Student: How does a helical minibinder grip a site made mostly of beta strands, where aromatic rings, charged side chains and backbone groups all need suitable partners? The target is a bacterial cupin domain-containing protein.

Its sequence is: MVIIEKLTDEQVNQKGIKNWPIWTKEASTFDWYYDSDEECLILEGEVDVKTDEGTYTIKAGDFVTFKKGLKCVWNVKKPIRKHYNFK

The 64-residue starting binder is: GFPSMSDEAVREVIEEIKQLIEDGDYEEALEIFLLHTAAASNIDNMNLVQELHNLYKEILRKMQ

Modelled complex:
């Protein structure tokens, strides 16, 4: 339910990611539920996302898809800044 | 660190967006959301963060 990719600069531009809203979070831990697919480009930081399927470490430079229905715990290790949008 | 907002300030932004949506002013609702979302996401009250998240989805649906 968590898909981690690296996008080229061309792919980032083609998706229009620079126009997506910005989300930020200081180091913290919180529960989150995805009621729709969400795509994110991590610009800064590091987070461990704990799911029933395992824990995913996500860092600056990662393009991440969180699938609808995912319940997780975000453990933000380094403050996160990301672009995000819905599919 | 990143900028943040008080819970009260976020609640005020939420109410403004809700009113704009109700009035059919979706472009203005989106502008207000985009202006505040980075700081508003960086608060401890995750129920408010979720509520903003849901308003953004509603705006996108209305603008289709």
């Amino acid at each position: 339910m968590v898909i981690i990719e690296k996008l080229t600069d061309e792919q980032v531009n083609q998706k229009g990611i620079k126009n997506w809203p910005i989300w930020t979070k200081e180091a913290s831990t919180f529960d989150w539920y995805y009621d729709s697919d969400e795509e994110c480009l991590i610009l800064e930081g590091e987070v461990d996302v704990k799911t029933d399927e395992g824990t995913y470490t996500i860092k600056a430079g990662d393009f991440v898809t969180f699938k609808k229905g995912l319940k997780c715990v975000w453990n933000v290790k380094k403050p996160i800044r990301k672009h995000y949008n819905f599919k | 660190g990143f900028p943040s907002m008080s819970d009260e300030a976020v609640r005020e932004v939420i109410e403004e967006i809700k009113q704009l949506i109700e009035d059919g002013d979706y472009e203005e609702a989106l502008e207000i959301f985009l202006l505040h979302t980075a700081a508003a996401s960086n608060i401890d009250n995750m129920n408010l963060v979720q509520e903003l998240h849901n308003l953004y989805k509603e705006i996108l649906r209305k603008m289709q």

Tutor: It combines hydrogen bonds with nonpolar packing. The binder's second helix and the following loop run along target P21 to E26, while its third helix covers target W32, Y84 and F86. All the structures and binding outcomes here are computer predictions, not measurements. Each design is compared with the best so far, which we call the parent.

Student: What happens to predicted binding if we go with M46W?

Tutor: It gets weaker. M46, in the third helix, rests against target K25, F30 and W32. With tryptophan there, the binder cannot be placed reliably, so the new contacts are unknown. The rigid double ring may be too bulky for that space.

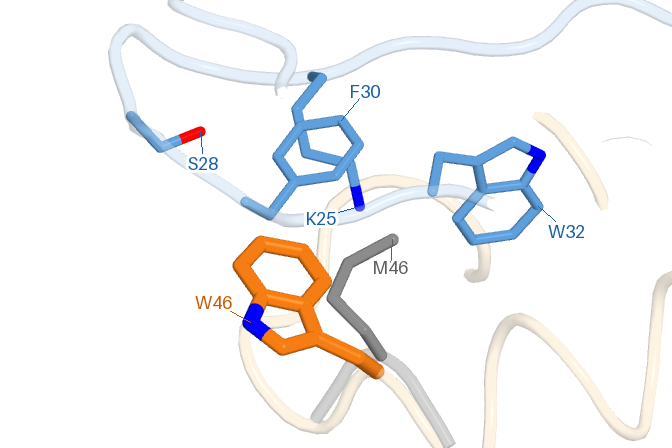
M46W beside target K25, S28, F30 and W32, with the old side chain gray, the new one orange and target residues blue. Throughout, dashed lines are the polar contacts of just the one model drawn; the discussion ignores those that don't recur across predictions.

Student: Is predicted binding lower or higher after F33A/L35Y?

Tutor: Much lower. In the second helix, F33 lies against target P21, while L35 has no lasting contact with the target. The design has no dependable bound structure. Losing an aromatic ring against proline could hurt, but either swap may be responsible.

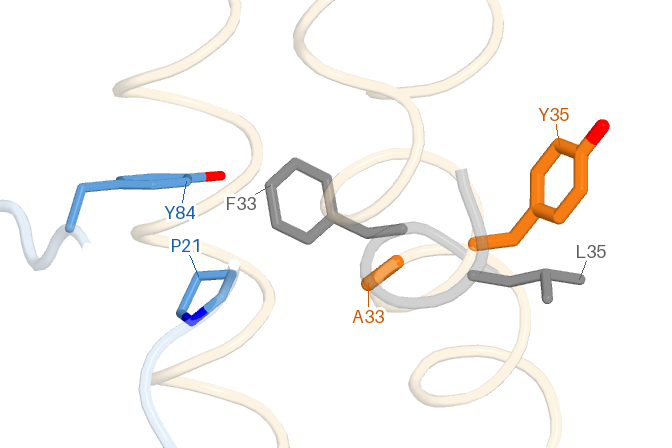
F33A/L35Y with target P21 and Y84.

Student: Should we expect tighter or looser binding after F33M/T37F?

Tutor: Far looser, with no clear binding arrangement. The F33 ring is removed again, and a large ring replaces T37, which only grazes target P21, I22 and Y84. Lost packing and crowding are both plausible, and this pair cannot separate them.

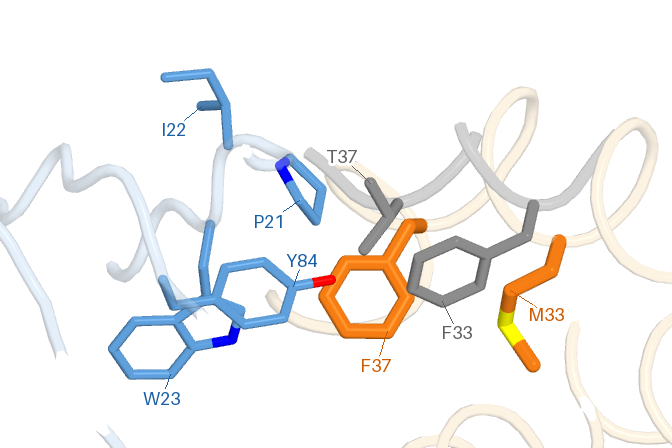
F33M/T37F with target P21, I22, W23 and Y84.

Student: If we make N42Y/K57R, do we lose affinity?

Tutor: Yes, predicted affinity falls sharply. Binder N42 hydrogen-bonds to the target backbone at T24 and E26. Binder K57 forms a salt bridge with target D35, hydrogen-bonds to S36 and leans on F86. Two polar patches change at once and the resulting complex is uncertain, so this design alone cannot assign blame.

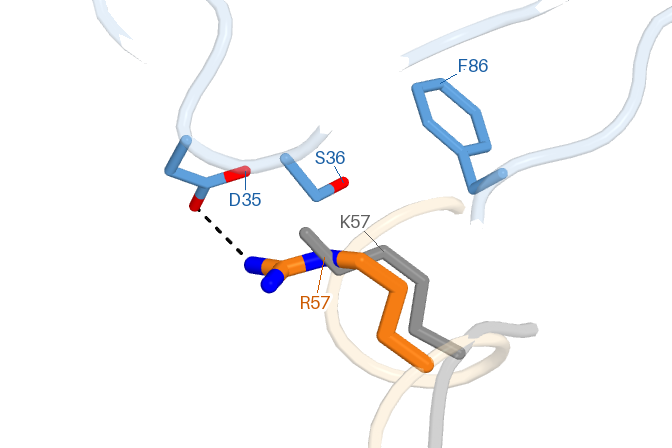
K57R with target D35, S36 and F86.

Student: What does I43S do to binding?

Tutor: It is predicted to weaken greatly, and no convincing complex emerges. I43, in the loop between the second and third helices, hydrogen-bonds to target K25 through its backbone. Serine has the same backbone groups, so that contact does not explain the loss. Perhaps isoleucine helps shape the loop.

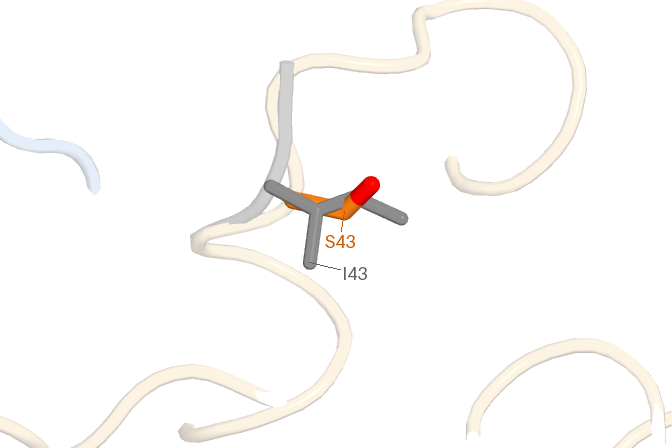
I43S laid onto the parent's pose, with no target residue near enough to draw.

Student: Is computed binding lower or higher after N42Y alone?

Tutor: Much lower, so this swap is damaging even without K57R. At the end of the second helix, N42 nestles against target T24 and K25 while bonding to the E26 backbone. Tyrosine gives no trustworthy placement. Its long aromatic side chain probably cannot reproduce the geometry of the small amide.

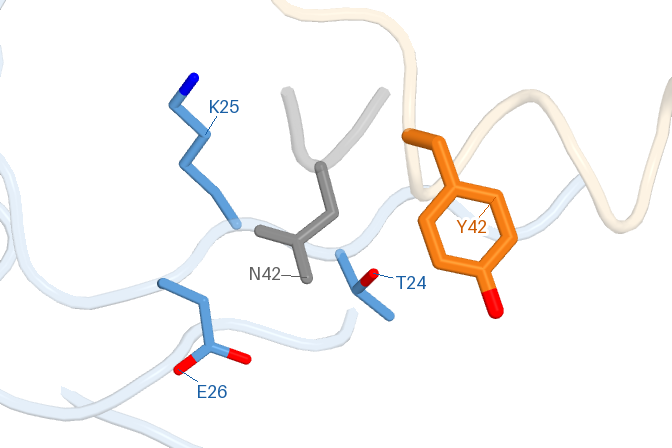
N42Y with target T24, K25 and E26.

Student: Tighter or looser after L60R?

Tutor: Neither, really; predicted binding is about the same. L60, in the third helix, only brushes target N85 and F86. Arginine hydrogen-bonds to N85 and lies against F86, but the cost of ordering a flexible, well-hydrated side chain may cancel the benefit. The starting binder remains the parent.

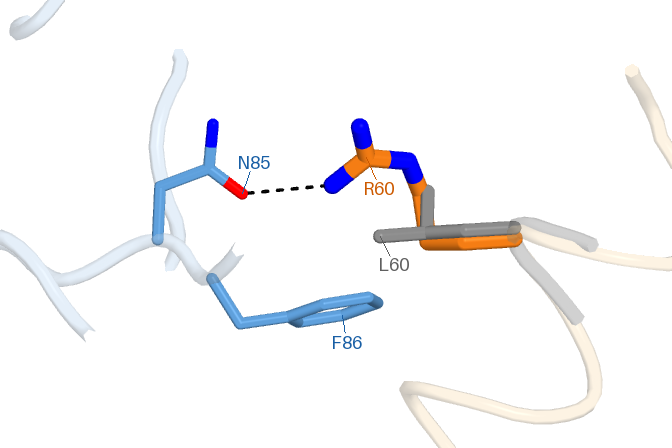
L60R with target N85 and F86.

Student: Does S41V cost us affinity?

Tutor: Yes, a great deal in the prediction. S41, in the second helix, sits against target W23 and hydrogen-bonds to the T24 backbone, while its own backbone bonds to K25. The valine design has no well-defined docking. Valine lacks the hydroxyl and branches close to the backbone, and either feature could upset this fit.

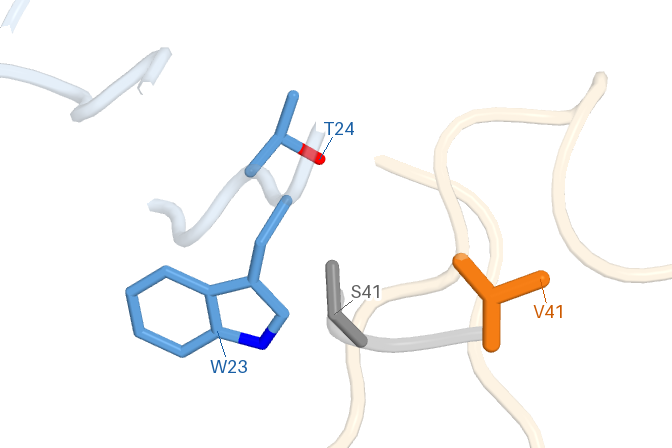
S41V with target W23 and T24.

Student: What happens to binding if we go with N47E?

Tutor: It is predicted to improve, and this design becomes the parent. Neither asparagine nor glutamate at this third-helix position keeps a contact with the target, so direct interactions do not explain the gain. An effect on helix stability or long-range electrostatics is possible.

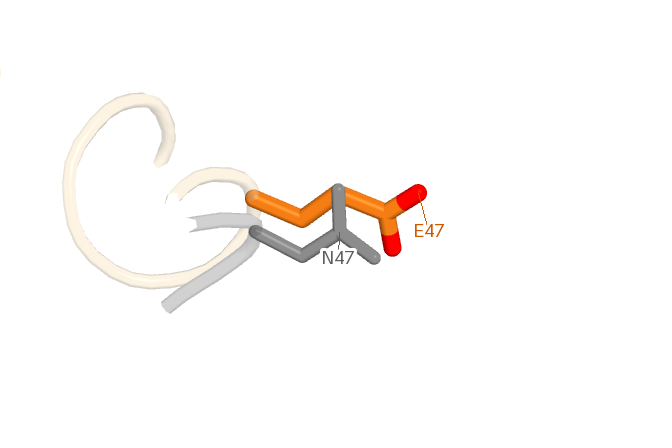
N47E, with no target residue near enough to draw.

Student: On that parent, is expected binding lower or higher after S41D?

Tutor: Much lower, and the bound arrangement is unresolved. Serine can donate a hydrogen bond to the backbone of target T24, whereas charged aspartate cannot. It may also be costly to shield a carboxylate from water beside target W23.

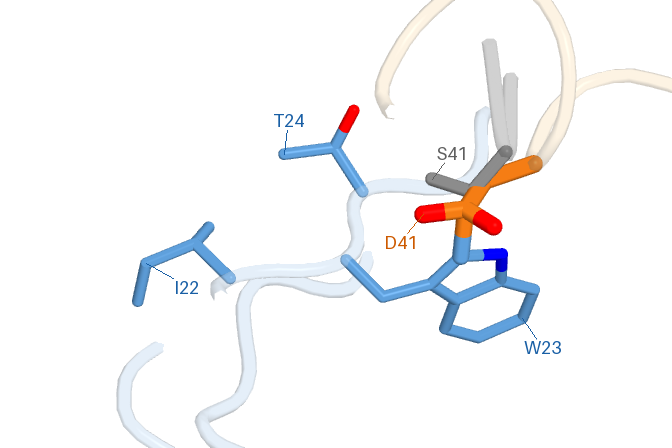
S41D with target I22, W23 and T24.

Student: Does the model give tighter or looser binding after V49M?

Tutor: Looser. Both side chains reach target W32 from the third helix, but the surroundings shift. Binder F2 gains packing with target K25 and E26, and binder T37 gains a hydrogen bond to the I22 backbone. Meanwhile, binder N42 loses its packing with target T24, and binder M46 loses K25. The longer side chain may nudge the interface into a poorer overall fit.

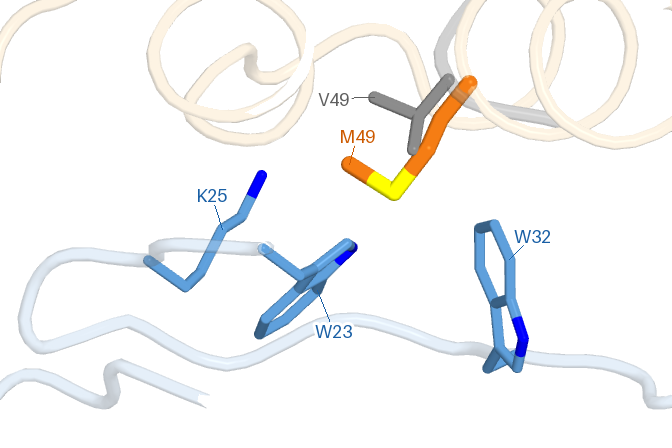
V49M with target W23, K25 and W32.

Student: If we make S41Y, do we lose affinity?

Tutor: Yes, computed affinity falls, though less steeply than with valine or aspartate. Tyrosine keeps the contact with target W23 and the backbone bond to K25, and binder F2 gains packing with E26. However, binder positions 41 and 42 both lose their hydrogen bonds to the target T24 backbone. Since the largest replacement does the least harm, serine's advantage probably lies more in its well-placed hydroxyl than in its size.

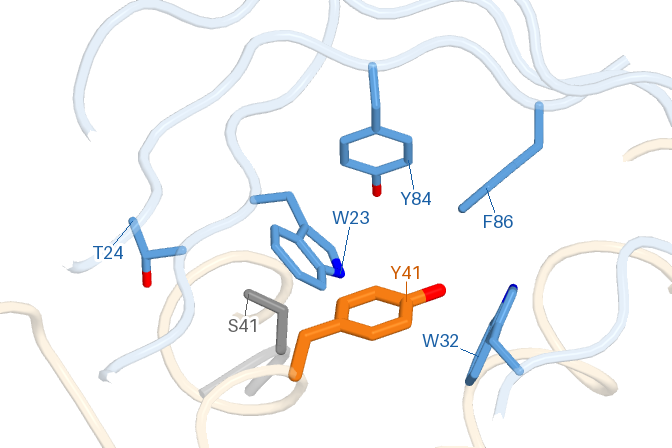
S41Y with target W23, T24, W32, Y84 and F86.

Student: How does binding respond to T37G/N54K?

Tutor: It improves in the prediction, so both swaps join N47E in the parent. Binder T37 hydrogen-bonds to target Y84 in the outgoing parent; glycine gives that up and only skims I22. At position 54 in the third helix, asparagine and lysine alike hardly reach target D35. Glycine might let the second helix settle better, or lysine might attract D35 from a distance, but neither swap can be credited alone.

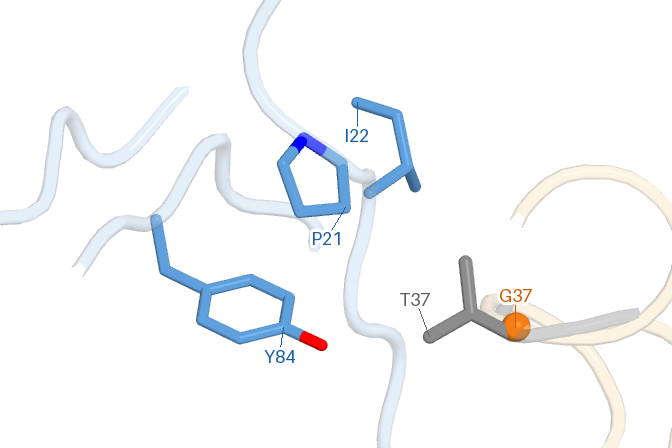
T37G with target P21, I22 and Y84.

Student: Is predicted binding lower or higher after I43G?

Tutor: Much lower. The backbone hydrogen bond to target K25 survives, so the contacts offer no explanation. With serine and glycine both faring badly, a reasonable inference is that the branched, nonpolar isoleucine steadies the binder's own loop.

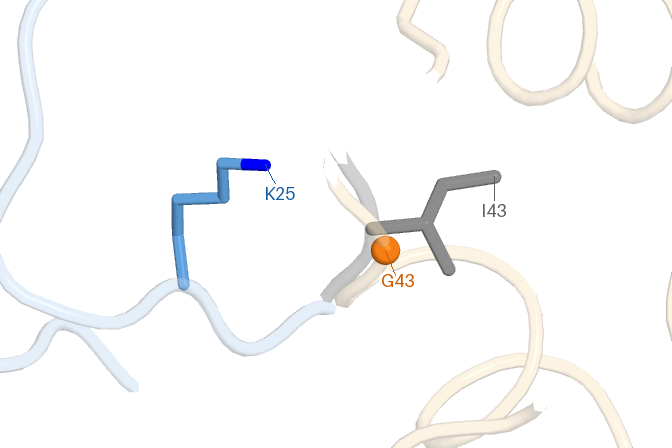
I43G with target K25.

Student: Tighter or looser after F2S/Q50E?

Tutor: Far looser, by prediction. F2, in a loop near the binder's N-terminus, fits against target T24, P79, I80 and R81. Serine loses that packing, although it keeps the backbone bond to target E26 and adds another hydrogen bond there. At binder position 50, glutamate still meets target W32 but loses glutamine's bond to the Y33 backbone. Binder V49 also parts from W32. Either the missing ring or the missing amide could account for the drop.

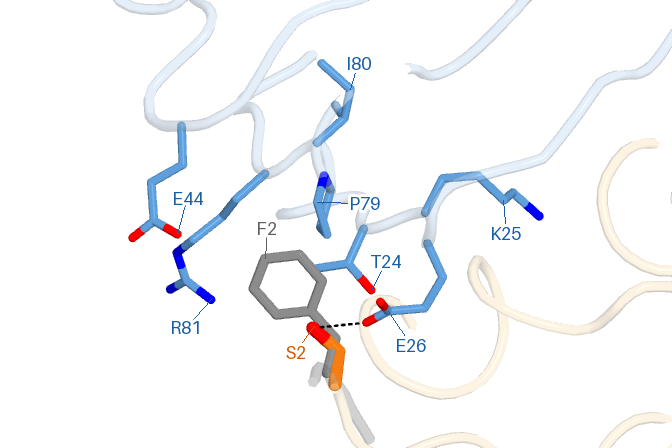
F2S with target T24, K25, E26, E44, P79, I80 and R81.

Student: Do we give up affinity with M46V?

Tutor: No, we are predicted to gain it, and the swap is kept. Valine loses methionine's contact with target K25 but stays against F30 and W32, and binder H53 gains a hydrogen bond to target Y84. Given the loss with tryptophan, a compact nonpolar side chain may seat the third helix better on these rings.

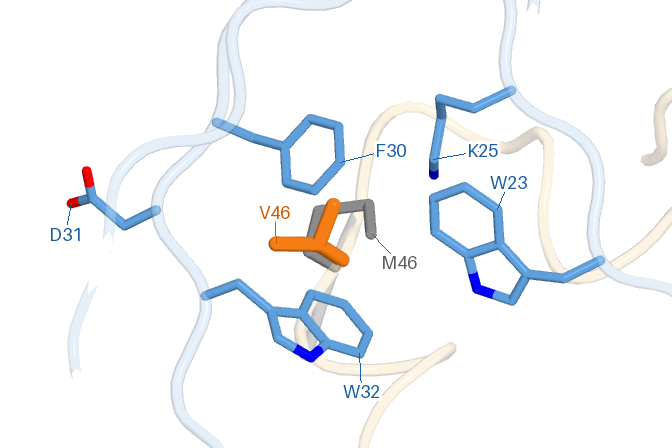
M46V with target W23, K25, F30, D31 and W32.

Student: Which design comes out best overall?

Tutor: The one carrying T37G/M46V/N47E/N54K. It is predicted to bind far better than the start, and its interface is modelled with confidence.

Its sequence is: GFPSMSDEAVREVIEEIKQLIEDGDYEEALEIFLLHGAAASNIDNVELVQELHKLYKEILRKMQ

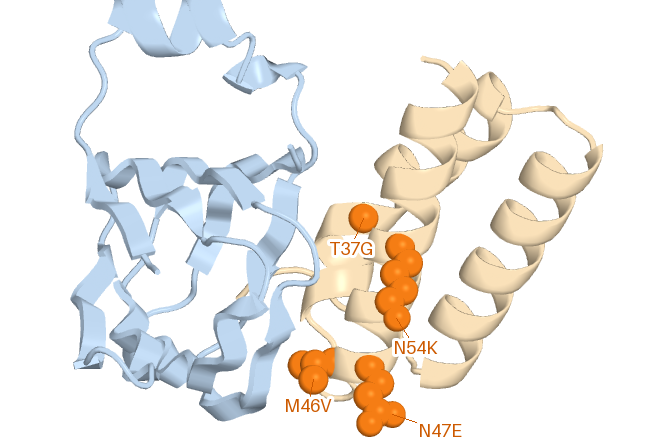
The whole final complex, with the target pale blue, the binder pale orange and the side chains that differ from the start as orange spheres.

Student: So what does this target want from a binder?

Tutor: Along target W23 to E26, the predictions favor precise hydrogen bonding, with serine at binder position 41 and asparagine at 42, followed by isoleucine in the loop. On either side, binder F2 lies against target P79 to R81, binder F33 and L34 cover P21, and binder A38 meets I22. Both phenylalanines look worth keeping, though the evidence comes only from paired swaps.

Over target F30 and W32, the predictions favor compact nonpolar residues, with valine at binder positions 46 and 49. The rest of that helix combines packing with polar bonds: Q50 reaches target W32 and Y33, H53 reaches W32, Y84 and F86, Y56 reaches P21, N85 and F86, and K57 pairs with D35. Glutamate at 47 and the G37/K54 pair are also favored, for less certain reasons.

The predictions argue against extra bulk at 46 or 49, trimming I43, and replacing the small polar groups at 41 and 42. They also caution against choosing a swap just because it adds contacts, as L60R does without improving predicted binding.